The target is Programmed cell death protein 5 from Viridiplantae.

Target sequence: MADEQQRLAAMMAAQGGKGAPSQEEMEAQEEAKRSAEEQRRAMLASCMTNEARERLSRIAIVKPEKARGVENMILAAAQRGALTAKVSEERLVQLLEQVNEREGASKPKITIQRRRPNLFDDD

Starting minibinder sequence: SDEDELTPAEKERAKRALLRNHERRLRNERRLARRIREDAASGEISEDEAEKRLRRLRAIAAPVAGLFERKYGALN

All structures here are computed, and every effect on binding is a prediction that no experiment has checked.

What does L32Y+R35H do to the starting design? In the binder's first helix, L32 rests against target E24, E27 and A28, while R35 forms salt bridges with E24 and E27.

Prediction: The mutant comes out far behind in silico, with no reliable bound pose. A bulkier ring at 32 or the loss of positive charge beside the glutamates could be responsible.

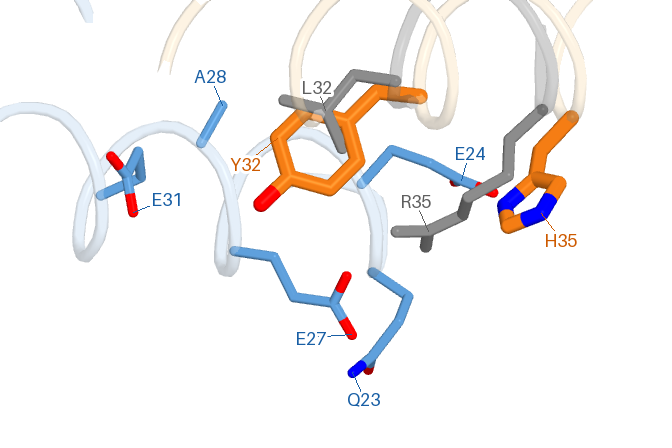
L32Y+R35H near target E24, E27 and A28, with old side chains gray, new ones orange and target residues blue. Throughout, dashed lines are the polar contacts of just the one model drawn; the text follows the consensus of the predictions, so the two can differ.

How does E3D+R56K compare with the start? Binder loop residue E3 grazes target K86, and R56, in the second helix, makes a salt bridge with target E25.

Prediction: Predicted binding is much weaker, and the binder's placement is uncertain. Both replacements keep their charge, so side-chain reach or shape may matter at one or both sites.

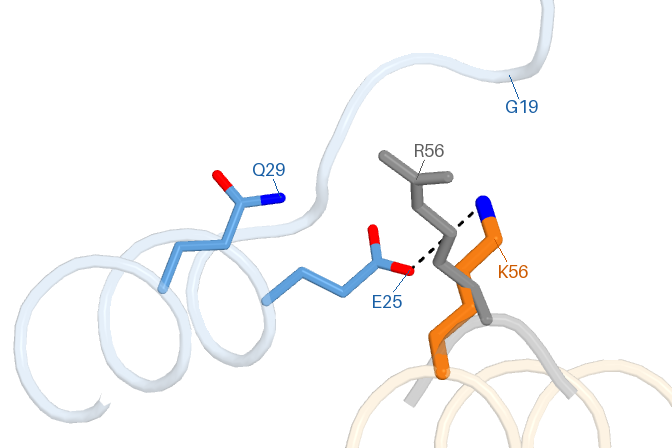
R56K beside target E25 and Q29.

What follows from R24H+R56N? Binder R24, in the first helix, bridges target E31 and E38 near the like-charged R34, while binder R56 pairs with target E25.

Prediction: The pair is expected to reduce affinity sharply. No dependable complex emerges, plausibly because largely neutral side chains replace arginines facing an acidic surface.

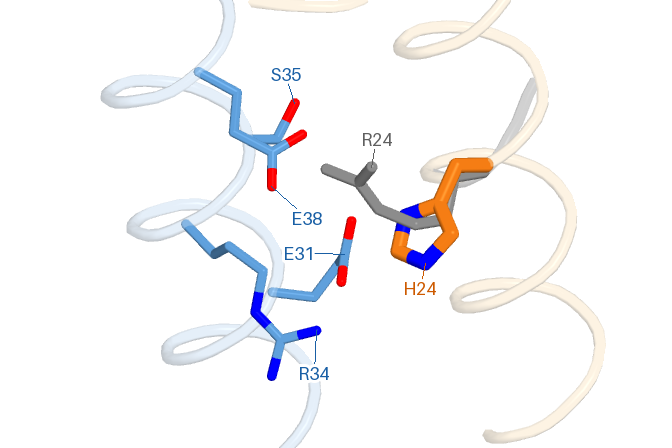
R24H laid onto the starting pose, near target E31, R34 and E38.

What happens with R53N? This arginine in the binder's second helix lies against target S22.

Prediction: The mutant underperforms the start by a wide margin in silico and has no trustworthy pose. The S22 contact alone does not explain so large an effect.

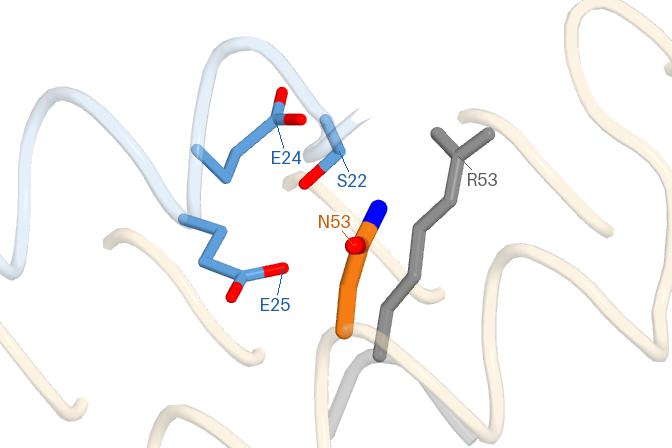
R53N laid onto the starting pose, near target S22, E24 and E25.

How does R24H+R25Q fare? Binder R24 pairs with target E31 and E38, and its neighbor R25 touches target A32 and S35.

Prediction: It is predicted to impair binding severely, leaving the new contacts uncertain. Lost positive charge is a possible cause, though the replacements cannot be judged separately.

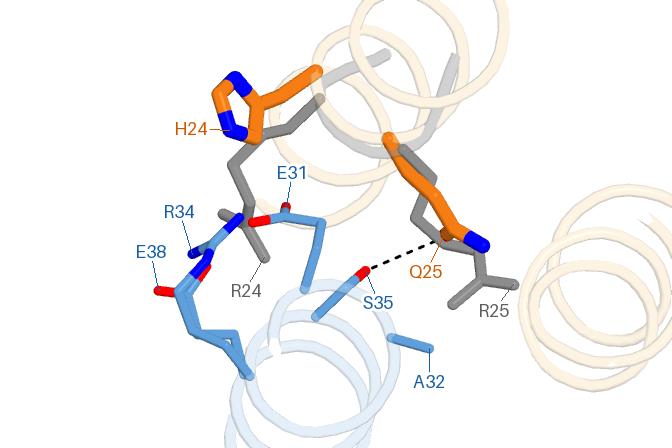
R24H+R25Q near target E31, A32, S35 and E38.

What about R24K alone, which puts another positive side chain where the binder meets target E31 and E38?

Prediction: Predicted binding is far weaker than at the start, with no convincing pose. Charge alone seems insufficient; arginine's broad guanidinium group may span the glutamates as lysine cannot.

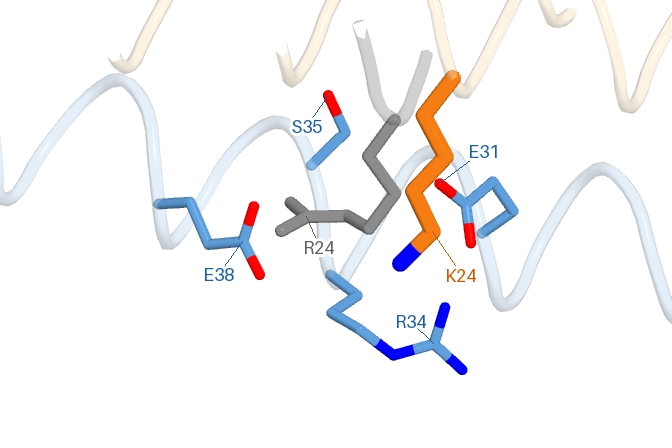
R24K beside target E31, R34 and E38.

What does L18A do? L18, in the binder's first helix, sits against target Q39 and M43.

Prediction: The mutant falls far behind in the prediction and cannot be placed reliably. Alanine is probably too short to preserve leucine's packing. The starting design remains the current lead.

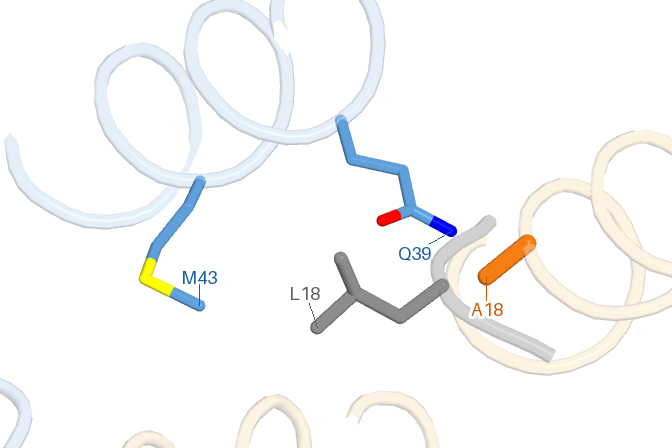
L18A beside target Q39 and M43.

How does K71S compare? K71, late in the binder's second helix, only brushes target A78.

Prediction: It greatly outperforms the start in silico and becomes the current lead. S71 lies against target M43. Binder N21 gains a hydrogen bond to target E38, and binder V64 and L67 reach target A32 and A36, respectively, while binder R25 leaves target S35. Removing a long, charged side chain near a partly hydrophobic patch may let the helices settle closer.

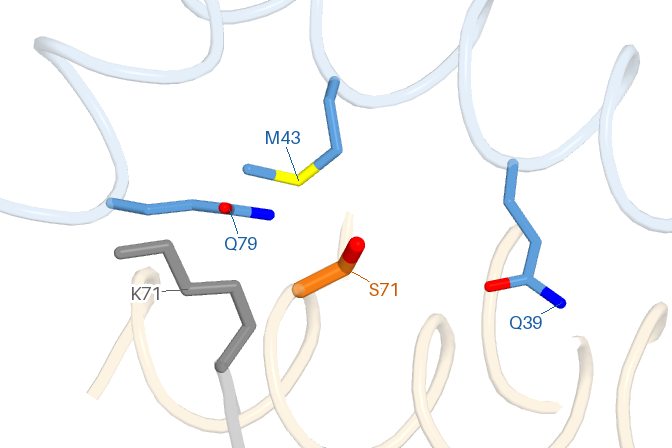
K71S near target Q39, M43 and Q79, with the old binder laid onto the new pose.

What is the effect of adding L6I? In the current lead, binder loop residue L6 touches target S46.

Prediction: L6I is expected to enhance affinity and is carried forward. I6 nestles against target C47, L83, T84, A85 and K86, with a backbone-to-backbone hydrogen bond to T84. Its beta-branched shape may favor an extended backbone that pairs with this target loop.

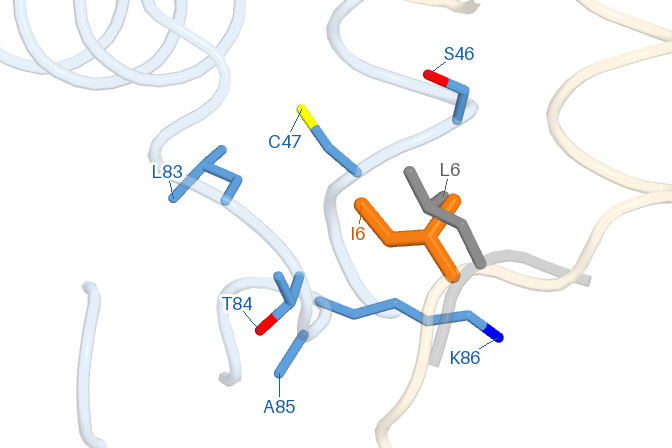
L6I beside target S46, C47 and L83 through K86.

How does R35Y+K52Y fare? Binder R35 has salt bridges to target E24 and E27, whereas K52, in the binder's second helix, has no lasting target contact.

Prediction: Predicted binding is about the same, so the current lead stands. Y35 only skims target E24, and Y52 meets target K18. Either the bridges are dispensable here or the new packing offsets their loss.

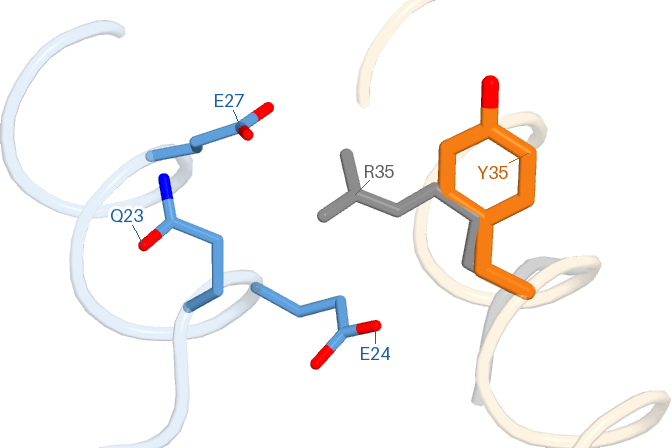
R35Y near target Q23, E24 and E27.

What comes of E10V+S71F? E10, in the binder's first helix, forms a salt bridge with target K86, and binder S71 touches target M43.

Prediction: The mutant comes out ahead in the prediction and becomes the current lead. V10 contacts target S46 and K86, while F71 fits among target Q39, R40, M43, L75 and Q79. Broader nonpolar packing plausibly outweighs the lost bridge, but neither replacement can take sole credit.

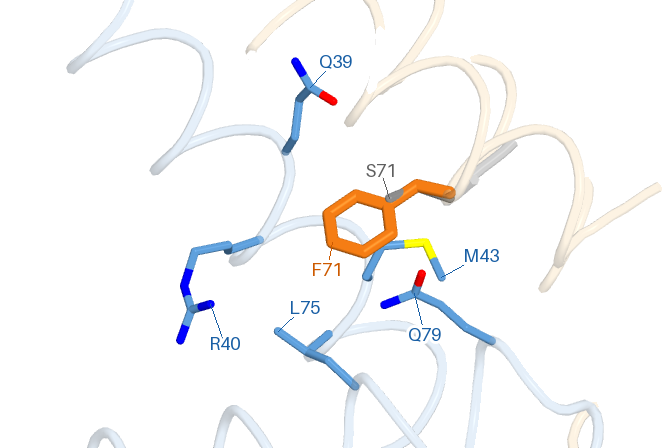
S71F among target Q39, R40, M43, L75 and Q79.

What does L32K do where the binder's leucine rests on target E24, E27 and A28?

Prediction: Expected affinity hardly moves, and L32 stays. K32 keeps that packing and adds a salt bridge to target E31, which also gains a hydrogen bond from binder N28. Binder R24 loses its own bridge to E31, so the change may simply trade partners.

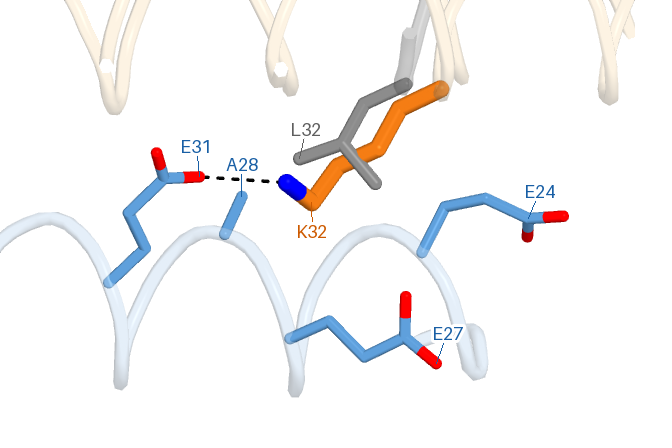
L32K beside target E24, E27, A28 and E31.

How does F71L compare? The binder's ring contacts target Q39, R40, M43, L75 and Q79.

Prediction: The two are roughly level in silico, and F71 is retained. Leucine still reaches target Q39, M43 and Q79, suggesting that this patch does not require an aromatic ring.

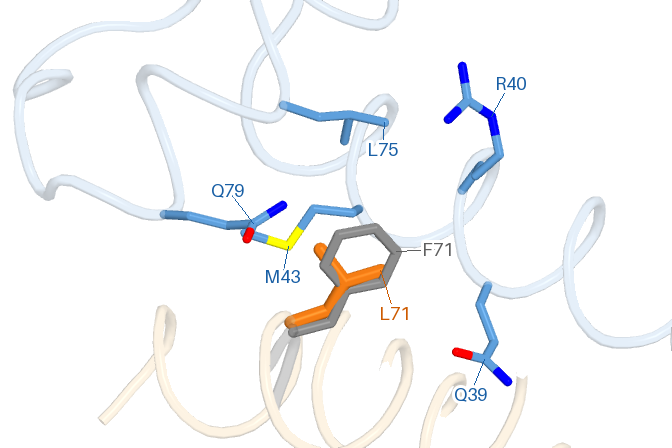
F71L among target Q39, R40, M43, L75 and Q79.

What happens with A14S+L18S? In the binder's first helix, A14 lightly touches target A42 and S46, and L18 leans on target Q39.

Prediction: The pair is predicted to impair binding greatly and is dropped. S14 makes only glancing contact, and S18 hydrogen-bonds to target Q39. Some packing appears elsewhere, but binder I6, V10 and N21 lose contacts with target C47, K86 and E38, respectively. Together with L18A, this suggests that position 18 needs nonpolar bulk, although A14S may contribute.

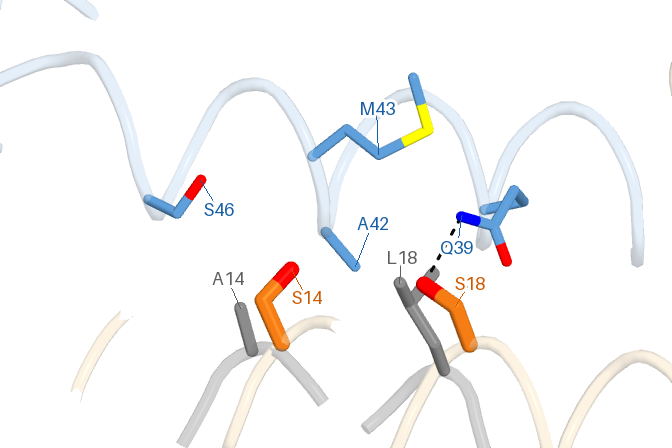
A14S+L18S near target Q39, A42, M43 and S46.

What is the effect of N28K? N28, in the binder's first helix, lies against target E31.

Prediction: Computed binding is essentially unchanged, and the current lead holds. K28 still touches target E31 and forms a salt bridge with E27, but binder R31 loses its bridge to that glutamate. The gain and loss probably cancel.

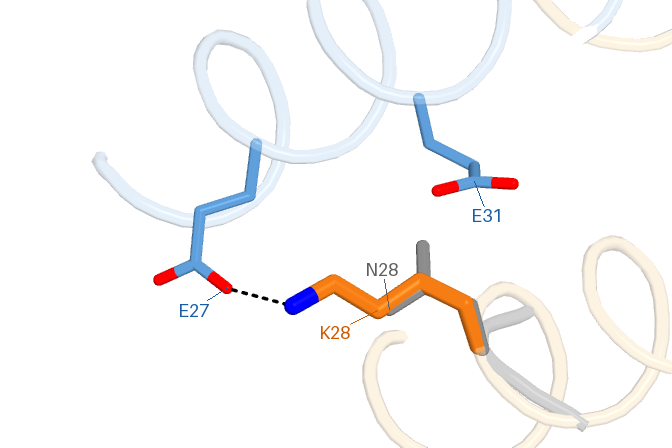
N28K beside target E27 and E31.

How does N21T+F68T fare? Binder N21, in the first helix, hydrogen-bonds to target S35 and E38, while the backbone of binder F68, in the second, bonds to target Q39.

Prediction: It underperforms in silico and is set aside. The pose shifts, with T21 against target Q39 and A42 and T68 hydrogen-bonded to Q39, and binder I6 and V10 lose packing. Losing the N21 hydrogen bonds may disturb the alignment, though F68T could also be involved.

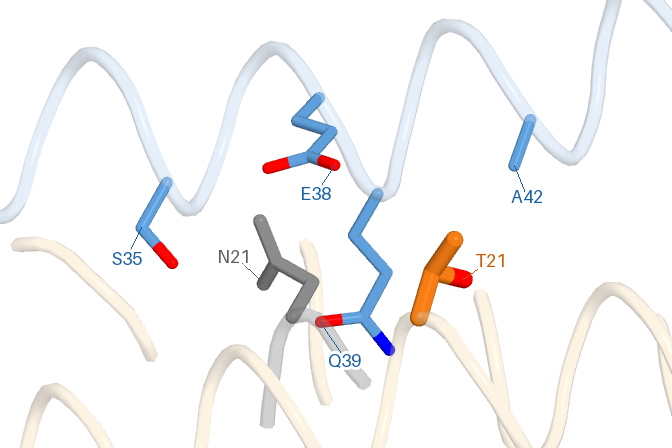
N21T near target S35, E38, Q39 and A42.

What does L67Q do? L67, in the binder's second helix, rests against target A36 and Q39.

Prediction: Little change in affinity is expected, so L67 stays. Q67 hydrogen-bonds to the backbone of target A36, while binder F68 loses its backbone bond to target Q39. The new polar contact may make up for what is lost.

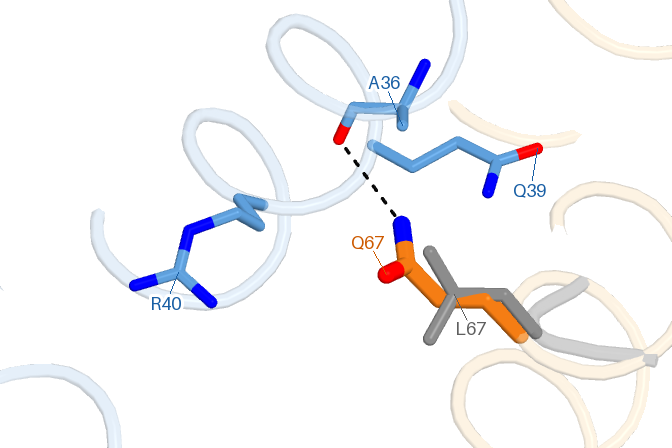
L67Q near target A36, Q39 and R40.

What follows from I6E+L67H? Binder I6 lies along target C47 and L83 through K86, and binder L67 touches target A36 and Q39.

Prediction: Predicted binding is weaker, and the mutant is not kept. E6 has no stable contact, H67 only grazes target Q39 and Q79, and binder D4 loses its backbone bond to target K86. A charge in place of isoleucine may loosen the loop pairing, but the histidine's share is unresolved.

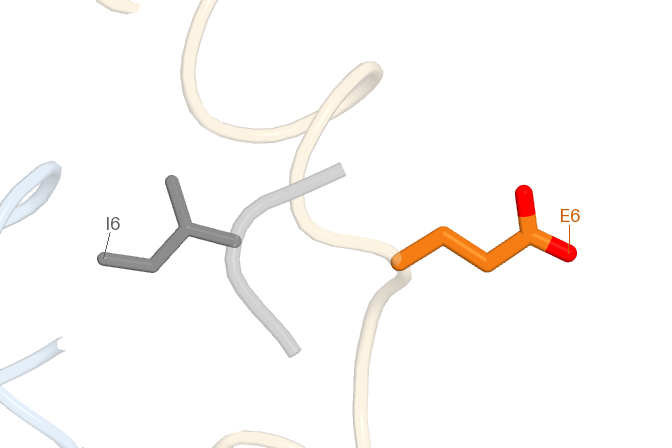
I6E, with the old binder laid onto the new pose and no target residue near enough to draw.

The best design overall carries L6I+E10V+K71F. It comes out far ahead of the start in the prediction, with a confidently modeled interface.

Final sequence: SDEDEITPAVKERAKRALLRNHERRLRNERRLARRIREDAASGEISEDEAEKRLRRLRAIAAPVAGLFERFYGALN

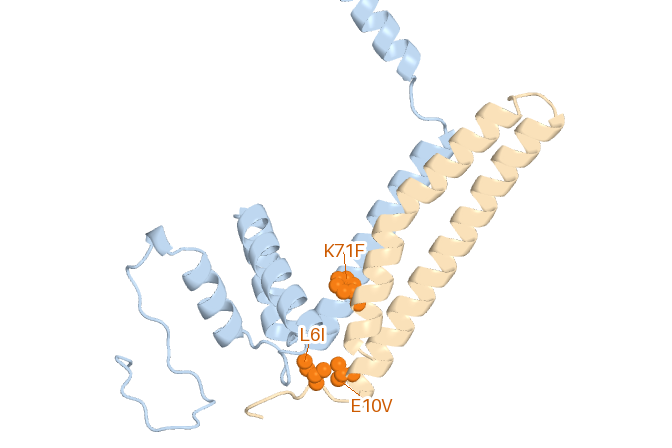
The final complex, with the target pale blue, the binder pale orange and side chains that differ from the start as orange spheres.

Against this target, the predictions favor a binder that combines nonpolar packing with well-placed positive charge. The packing comes from I6 and V10 near the target loop around K86, L18 against target Q39, and phenylalanine or leucine at 71 beside target M43. Arginines at binder 24 and 56 pair with target E31, E38 and E25, and N21 supplies hydrogen bonds to target S35 and E38. Binder R53 also appears worth keeping, although the evidence for all these arginines comes from the starting design.

The predictions argue against lysine at binder 24 or 71 and a small side chain at 18. Glutamate at 6 and threonine at 21 are also suspect, though each appears only in a double mutant. Position 67 tolerates glutamine, and lysine at 28 or 32 brings no expected gain, apparently because it takes over a target glutamate that already has a partner.